Researcher: The target is a DUF7344 domain-containing protein from Natronococcus, possibly just one domain of it: MSRRDVTESSPRTVWRLLADPHRRYLLERLHPGEPVTLSSLAAEIAARDRGEPVEAVDPPRRRRVEIALAHNHLPRLADWGVVAYDPSTNQVVLTADRETRRLLEASLRWIC

The starting binder is a nanobody: QVQLQESGGGLVQAGGSLRLSCAASGRNVVLPTWAWFRQTPGKEREFVAAIRIFTGKTLYADSVKGRLTISRGNAKNTVSLQMNVLKPDDTAVYYCAAAVTNSANEYDYWGQGTQVTVSS

Predicted starting complex, target first:
Amino acid sequence: MSRRDVTESSPRTVWRLLADPHRRYLLERLHPGEPVTLSSLAAEIAARDRGEPVEAVDPPRRRRVEIALAHNHLPRLADWGVVAYDPSTNQVVLTADRETRRLLEASLRWIC
Amino acid sequence: QVQLQESGGGLVQAGGSLRLSCAASGRNVVLPTWAWFRQTPGKEREFVAAIRIFTGKTLYADSVKGRLTISRGNAKNTVSLQMNVLKPDDTAVYYCAAAVTNSANEYDYWGQGTQVTVSS
Repeated sequence: MSRRDVTESSPRTVWRLLADPHRRYLLERLHPGEPVTLSSLAAEIAARDRGEPVEAVDPPRRRRVEIALAHNHLPRLADWGVVAYDPSTNQVVLTADRETRRLLEASLRWIC
Repeated sequence: QVQLQESGGGLVQAGGSLRLSCAASGRNVVLPTWAWFRQTPGKEREFVAAIRIFTGKTLYADSVKGRLTISRGNAKNTVSLQMNVLKPDDTAVYYCAAAVTNSANEYDYWGQGTQVTVSS
């Protein structure tokens, strides 16, 4: 069990978790059991930020997004048991159970 | 396309020990939660122990606490159940289960089971 549980949290706490567009993208992009590398996610996010293809993303921009994911977004999501990030393999996976995913999806439909 | 296979079951005298293992094979899928269940004929399957791989947190049924230990296995995508001070009422088929999420009660894959028999 994670240190925190989205299903036991106030609506305000869930809204704060979902306030950041990069965290929202991660929740849409990741799927249970299917890992994605940090560098791949960073490239996708950097490309999306400018509306360009992933192939157009230069390494320094991807690196900056990687740092933000590794030190800010992924630790926040992992603290809530929503994702797991393994620095040794550089892989990220959605770990949120069905109840948690339903709550997050419902909250996302309200925001969006 | 993911298969769980238990091993290490068998016949043991009361007070003895066994070590069960479970390995996942097939498609490479990340499995954050693993558990052991057991079942005797005519009864419902009973939770034994669970582990969350990324945190190492464990949960045990009261009936086995202190005698059985779930841990990550030595090989990738494996878990084990160390069973000490076994009693005749520990006799059961032991099942490995795993989930693609942090769920403690919804498991996506189940093994075929391994028999443990504890004689008096």

How does it sit?

Modeller: Every structure and binding outcome here is predicted, not measured. Numbering runs sequentially along each chain, without an antibody scheme.

In the binder's CDR1, V29 rests on target G33. V30 forms a backbone hydrogen bond with that glycine and packs against it and target P35 and V93, while binder P32 lies on target T95. In CDR2, F54 covers target A84.

In CDR3, V100 meets target P32 and G33, and T101 fits against target P32, A96 and D97. N102 hydrogen-bonds to the target's G81 backbone and twice to T95, once backbone to backbone. E106 forms a salt bridge with target R98.

Mutations are always in the binder, and each mutant is compared with the reference, the best design so far.

Researcher: Suppose we introduce V100I. What happens to binding?

Modeller: Predicted binding stays put. Isoleucine lies against target P32 and G33 just as valine does, so its extra carbon seems tolerated without adding anything. The starting design remains the reference.

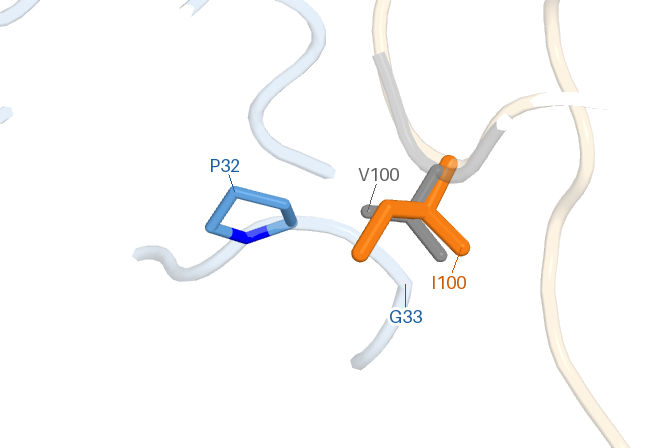
V100I beside target P32 and G33, with the old side chain gray, the new one orange and target residues blue. Dashes in these pictures mark polar contacts in a single prediction; a bond that most other predictions lack is treated as absent in the text.

Researcher: What's the verdict on T101L?

Modeller: Unfavorable: predicted binding is far weaker. Threonine nestles against target P32, A96 and D97, but with leucine no reliable pose emerges. The site may be too tight for a longer side chain, or may suit threonine's hydroxyl.

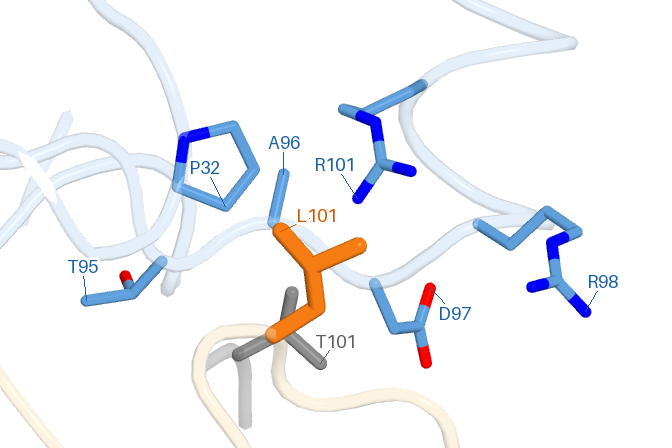
T101L overlaid on the reference pose, near target P32, A96 and D97.

Researcher: After P32E+V100Y, does the binder attach better?

Modeller: No, it is predicted to attach far less well. The proline on target T95 and the valine on target P32 and G33 give way to a charge and a large ring, and the placement becomes uncertain. Either mutation could be responsible.

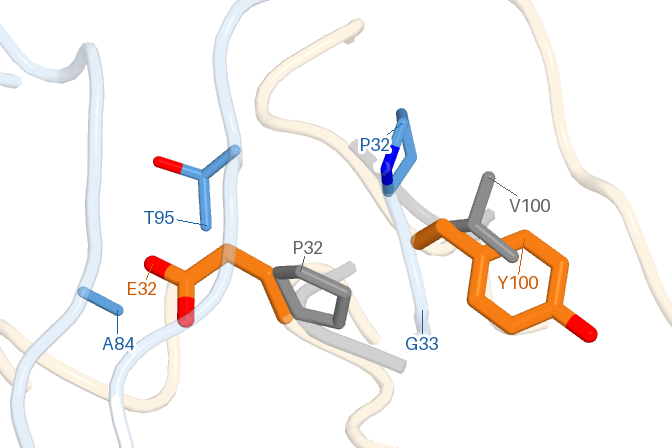
P32E+V100Y with target P32, G33, A84 and T95.

Researcher: Would F54Y+K57Y bind less well than the reference?

Modeller: Yes, far less well in the prediction. In the reference, F54 covers target A84 and K57 only grazes target M1. With two tyrosines in CDR2, there is no dependable pose to show whether the hydroxyl at 54 or the ring at 57 is at fault.

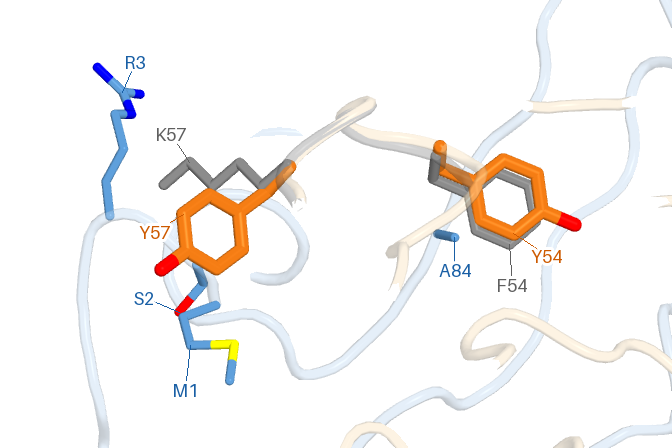
F54Y+K57Y overlaid on the reference pose, near target M1, S2, R3 and A84.

Researcher: What does N102L do to binding?

Modeller: Predicted binding drops sharply. Asparagine ties CDR3 to target G81 and T95, and the mutant has no convincing pose. Leucine is similar in size but its side chain cannot hydrogen-bond, which suggests that the polar amide matters.

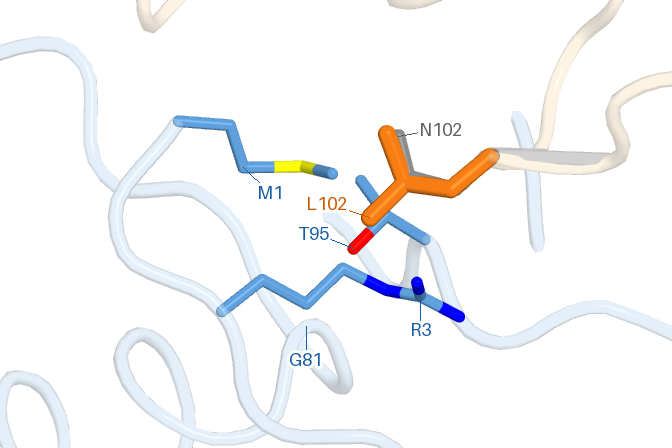
N102L with target G81 and T95.

Researcher: And the verdict on R52V+N102L?

Modeller: Unfavorable: much weaker predicted binding. The amide serving target G81 and T95 is again missing, and the pose is again unresolved. R52 in CDR2 only brushes target M1. Since N102L alone does comparable harm, we learn only that R52V does not rescue it.

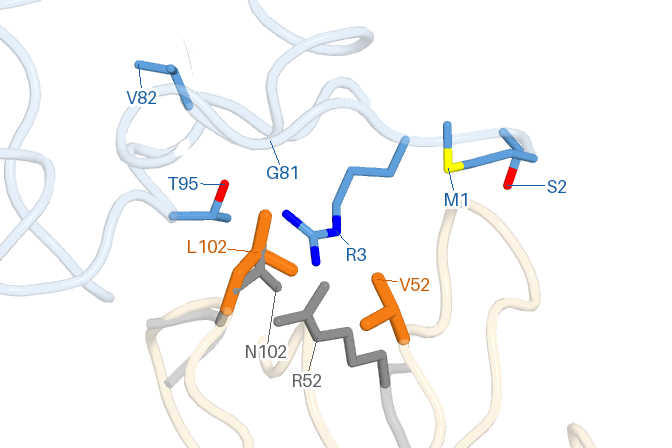
R52V+N102L with target M1, G81 and T95.

Researcher: Does V30M+V100I attach better than the reference?

Modeller: Yes, it is predicted to attach better. M30 gives up valine's contacts with target G33, including the backbone hydrogen bond, but keeps P35 and V93 and reaches A84 and Q91. Binder N28 also gains a hydrogen bond to target Q91, while I100 keeps valine's partners.

Because V100I alone changes little, methionine probably supplies the gain, its long, flexible side chain spreading over the target's strands. This mutant becomes the reference.

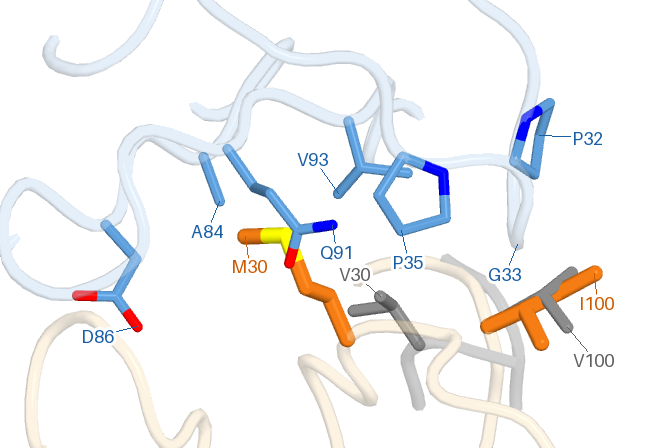
V30M+V100I with target P32, G33, P35, A84, Q91 and V93.

Researcher: Would F54V bind less well than that?

Modeller: Yes, the predicted loss is large. Valine hardly reaches target A84, which phenylalanine covers, and binder M30 loses its packing on target P35. Alanine protrudes so little that covering it seems to take a large side chain.

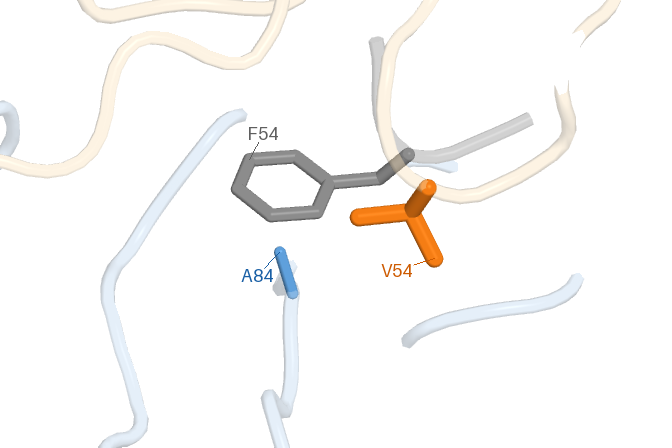
F54V beside target A84.

Researcher: What happens with N28V?

Modeller: Predicted binding decreases. Asparagine in CDR1 hydrogen-bonds to target Q91, whereas valine makes no lasting contact. It has no polar group to offer the glutamine, which probably explains the loss.

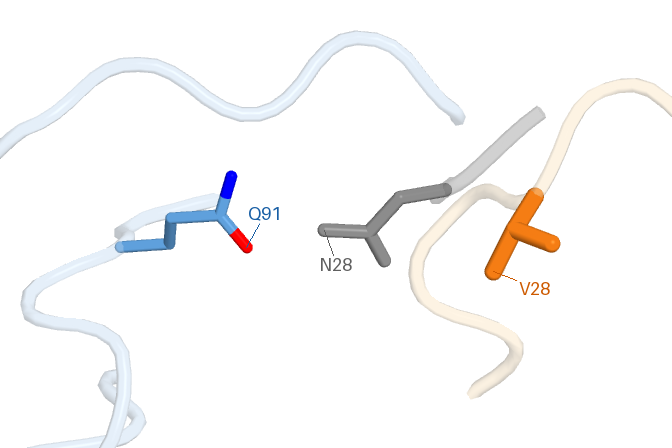
N28V beside target Q91.

Researcher: What's the call on T55M?

Modeller: Favorable: stronger predicted binding. Threonine at this CDR2 position only skims target M1, but methionine packs on target G81. Glycine leaves its backbone accessible, and a long nonpolar side chain can plausibly lie across it. The reference now carries V30M+T55M+V100I.

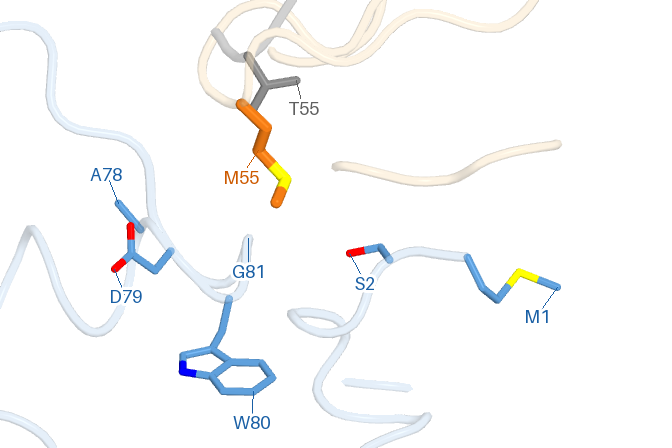
T55M with target A78, D79, W80 and G81.

Researcher: After N28K, does the binder attach better?

Modeller: No, it is predicted to attach less well. The hydrogen bond to target Q91 disappears, and lysine finds no steady partner. Polarity alone seems insufficient; asparagine's short amide probably has the appropriate reach.

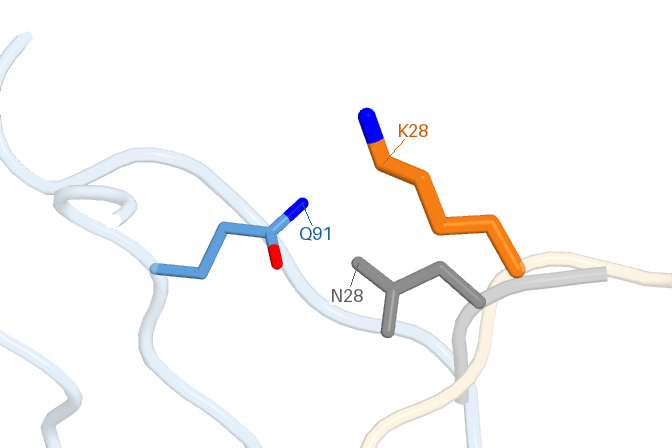
N28K beside target Q91.

Researcher: Would M55N+I100H bind less well than the reference?

Modeller: Yes, far less well by prediction. N55 loses methionine's hold on target G81. H100 still meets target P32 and G33, yet CDR1 loosens: binder R27 loses a hydrogen bond the reference makes to the G33 backbone, N28 its bond to Q91, and V29 its packing on G33. The blame cannot be divided between the mutations.

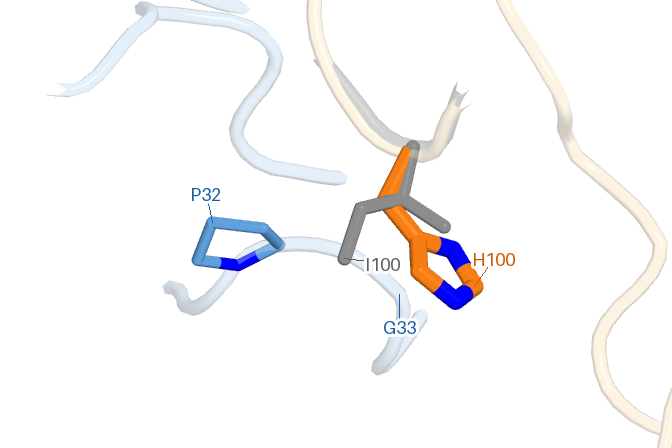
I100H beside target P32 and G33.

Researcher: Suppose we introduce S103Y. How does binding respond?

Modeller: Predicted binding falls steeply. Serine in CDR3 grazes target D97, and tyrosine only grazes D97 and R4. Binder T101 gains packing on target T95, but E106 loses its salt bridge to target R98. The ring may shift the loop at the expense of that charge pair.

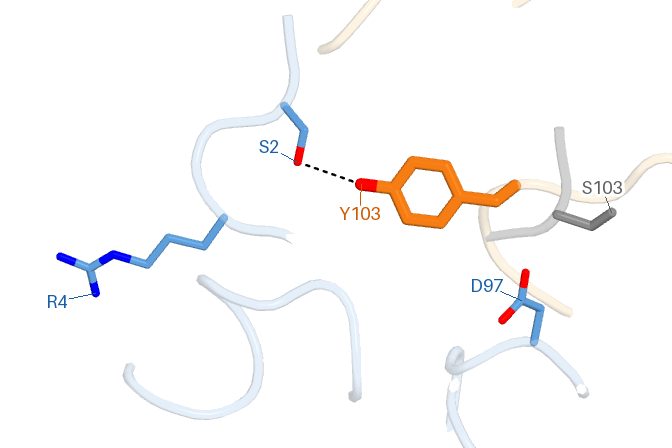
S103Y with target S2, R4 and D97.

Researcher: What's the verdict on I100V?

Modeller: Indifferent: no real predicted change. Both residues pack on target P32 and G33, which supports crediting the earlier gain to V30M. The reference keeps I100.

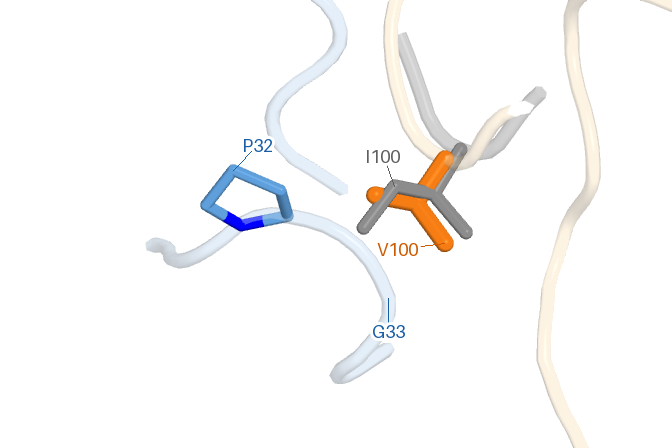
I100V beside target P32 and G33.

Researcher: Does K57R attach better?

Modeller: No, about as before in the prediction. In the current reference, lysine hydrogen-bonds to target S2; arginine instead packs on S2 and R3. Both are long and positively charged, and the exchange of contacts appears to balance. K57 stays.

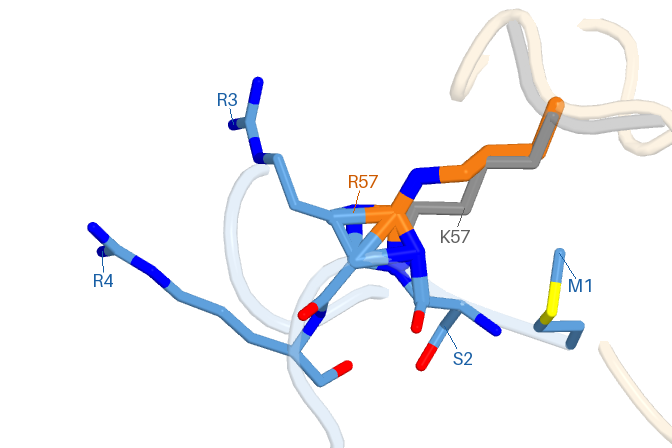
K57R with target M1, S2, R3 and R4.

Researcher: Would P32S+T101I bind less well?

Modeller: Yes, predicted binding is far weaker. Proline's packing on target T95 and threonine's on target P32, A96 and D97 give way to an uncertain pose. Serine could loosen CDR1, and isoleucine adds bulk while removing a hydroxyl, but their effects are not separated.

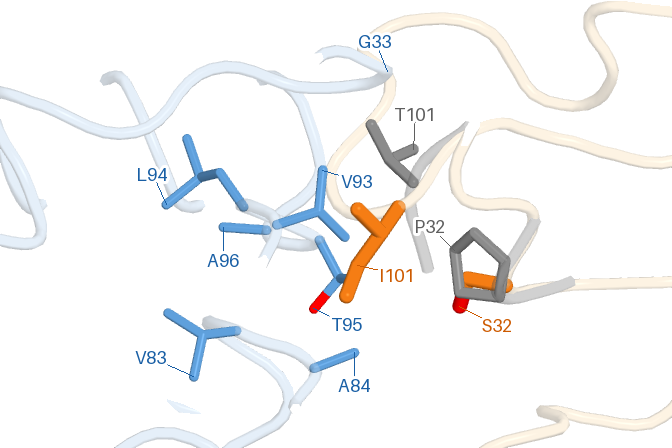
P32S+T101I overlaid on the reference pose, near target G33, T95 and A96.

Researcher: What happens with P32I+T101L?

Modeller: Predicted binding decreases greatly. The same two packing sites are altered, and no trustworthy pose results. T101L alone severely harms the starting design, so it may be enough here, leaving the effect of P32I unknown.

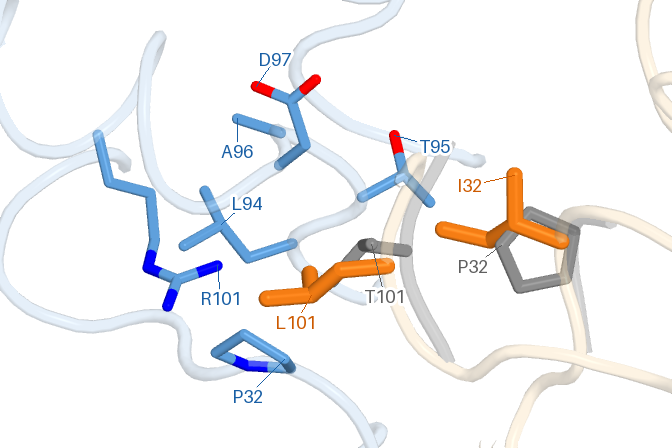
P32I+T101L overlaid on the reference pose, near target P32, T95, A96 and D97.

Researcher: And the call on N28F+E106Q?

Modeller: Unfavorable: weaker predicted binding. F28 packs on target Q91 in place of the hydrogen bond, and uncharged Q106 keeps only a glancing contact with target R98 instead of the salt bridge. Binder R27 also loses its bond to target G33. The new packing apparently cannot cover these losses, though neither mutation is isolated.

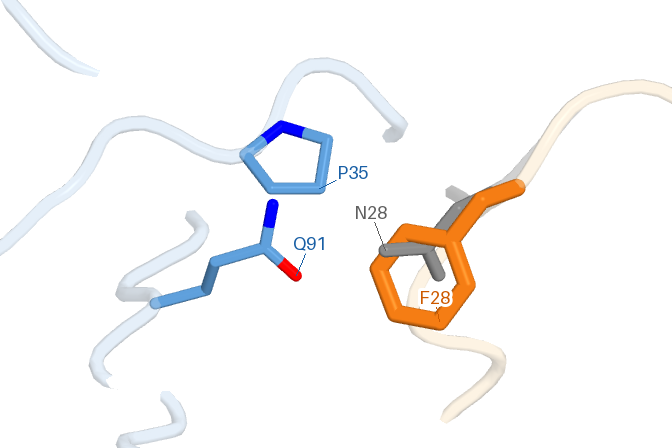
N28F with target P35 and Q91.

Researcher: After P32H+I100R, does the binder attach better?

Modeller: No, it is predicted to attach far less well. Compact nonpolar residues on target T95 and on target P32 and G33 become larger, polar ones, and no clear pose remains. Crowding or a poorly accommodated charge could contribute, but which mutation matters is unresolved.

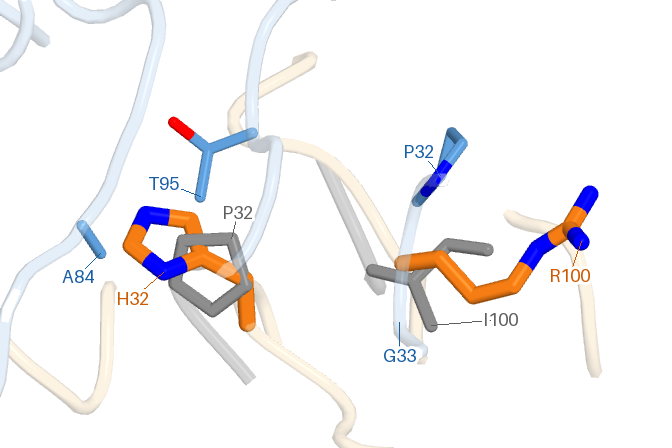
P32H+I100R with target P32, G33, A84 and T95.

Researcher: Which design comes out best overall?

Modeller: The one carrying V30M+T55M+V100I, with a confidently modelled interface and far better predicted binding than the start: QVQLQESGGGLVQAGGSLRLSCAASGRNVMLPTWAWFRQTPGKEREFVAAIRIFMGKTLYADSVKGRLTISRGNAKNTVSLQMNVLKPDDTAVYYCAAAITNSANEYDYWGQGTQVTVSS

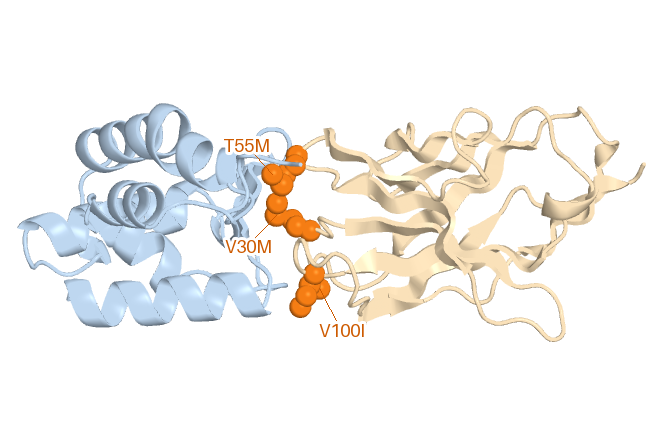
The final complex, with the target pale blue, the binder pale orange and side chains that differ from the start as orange spheres.

Researcher: So what does this target want from a binder?

Modeller: The predictions favor long or large nonpolar side chains over its small exposed residues: binder M30 across target P35, A84, Q91 and V93, F54 on A84, and M55 on G81. Against the target's P32 and G33, valine and isoleucine serve equally at binder position 100, with V29 and R27 also engaging G33.

They also favor specific polar partners: binder N102 for target G81 and T95, N28 for Q91, and probably an acidic residue at 106 for R98. Position 57, near target S2, accepts lysine or arginine.

Binder T101 is best kept small and P32 left in place, although that proline only ever changes alongside another residue. The predictions argue against leucine at 101 or 102, valine at 54, valine or lysine at 28, and tyrosine at 103. Aromatic or charged residues at 100 also look risky, though that evidence comes only from double mutants.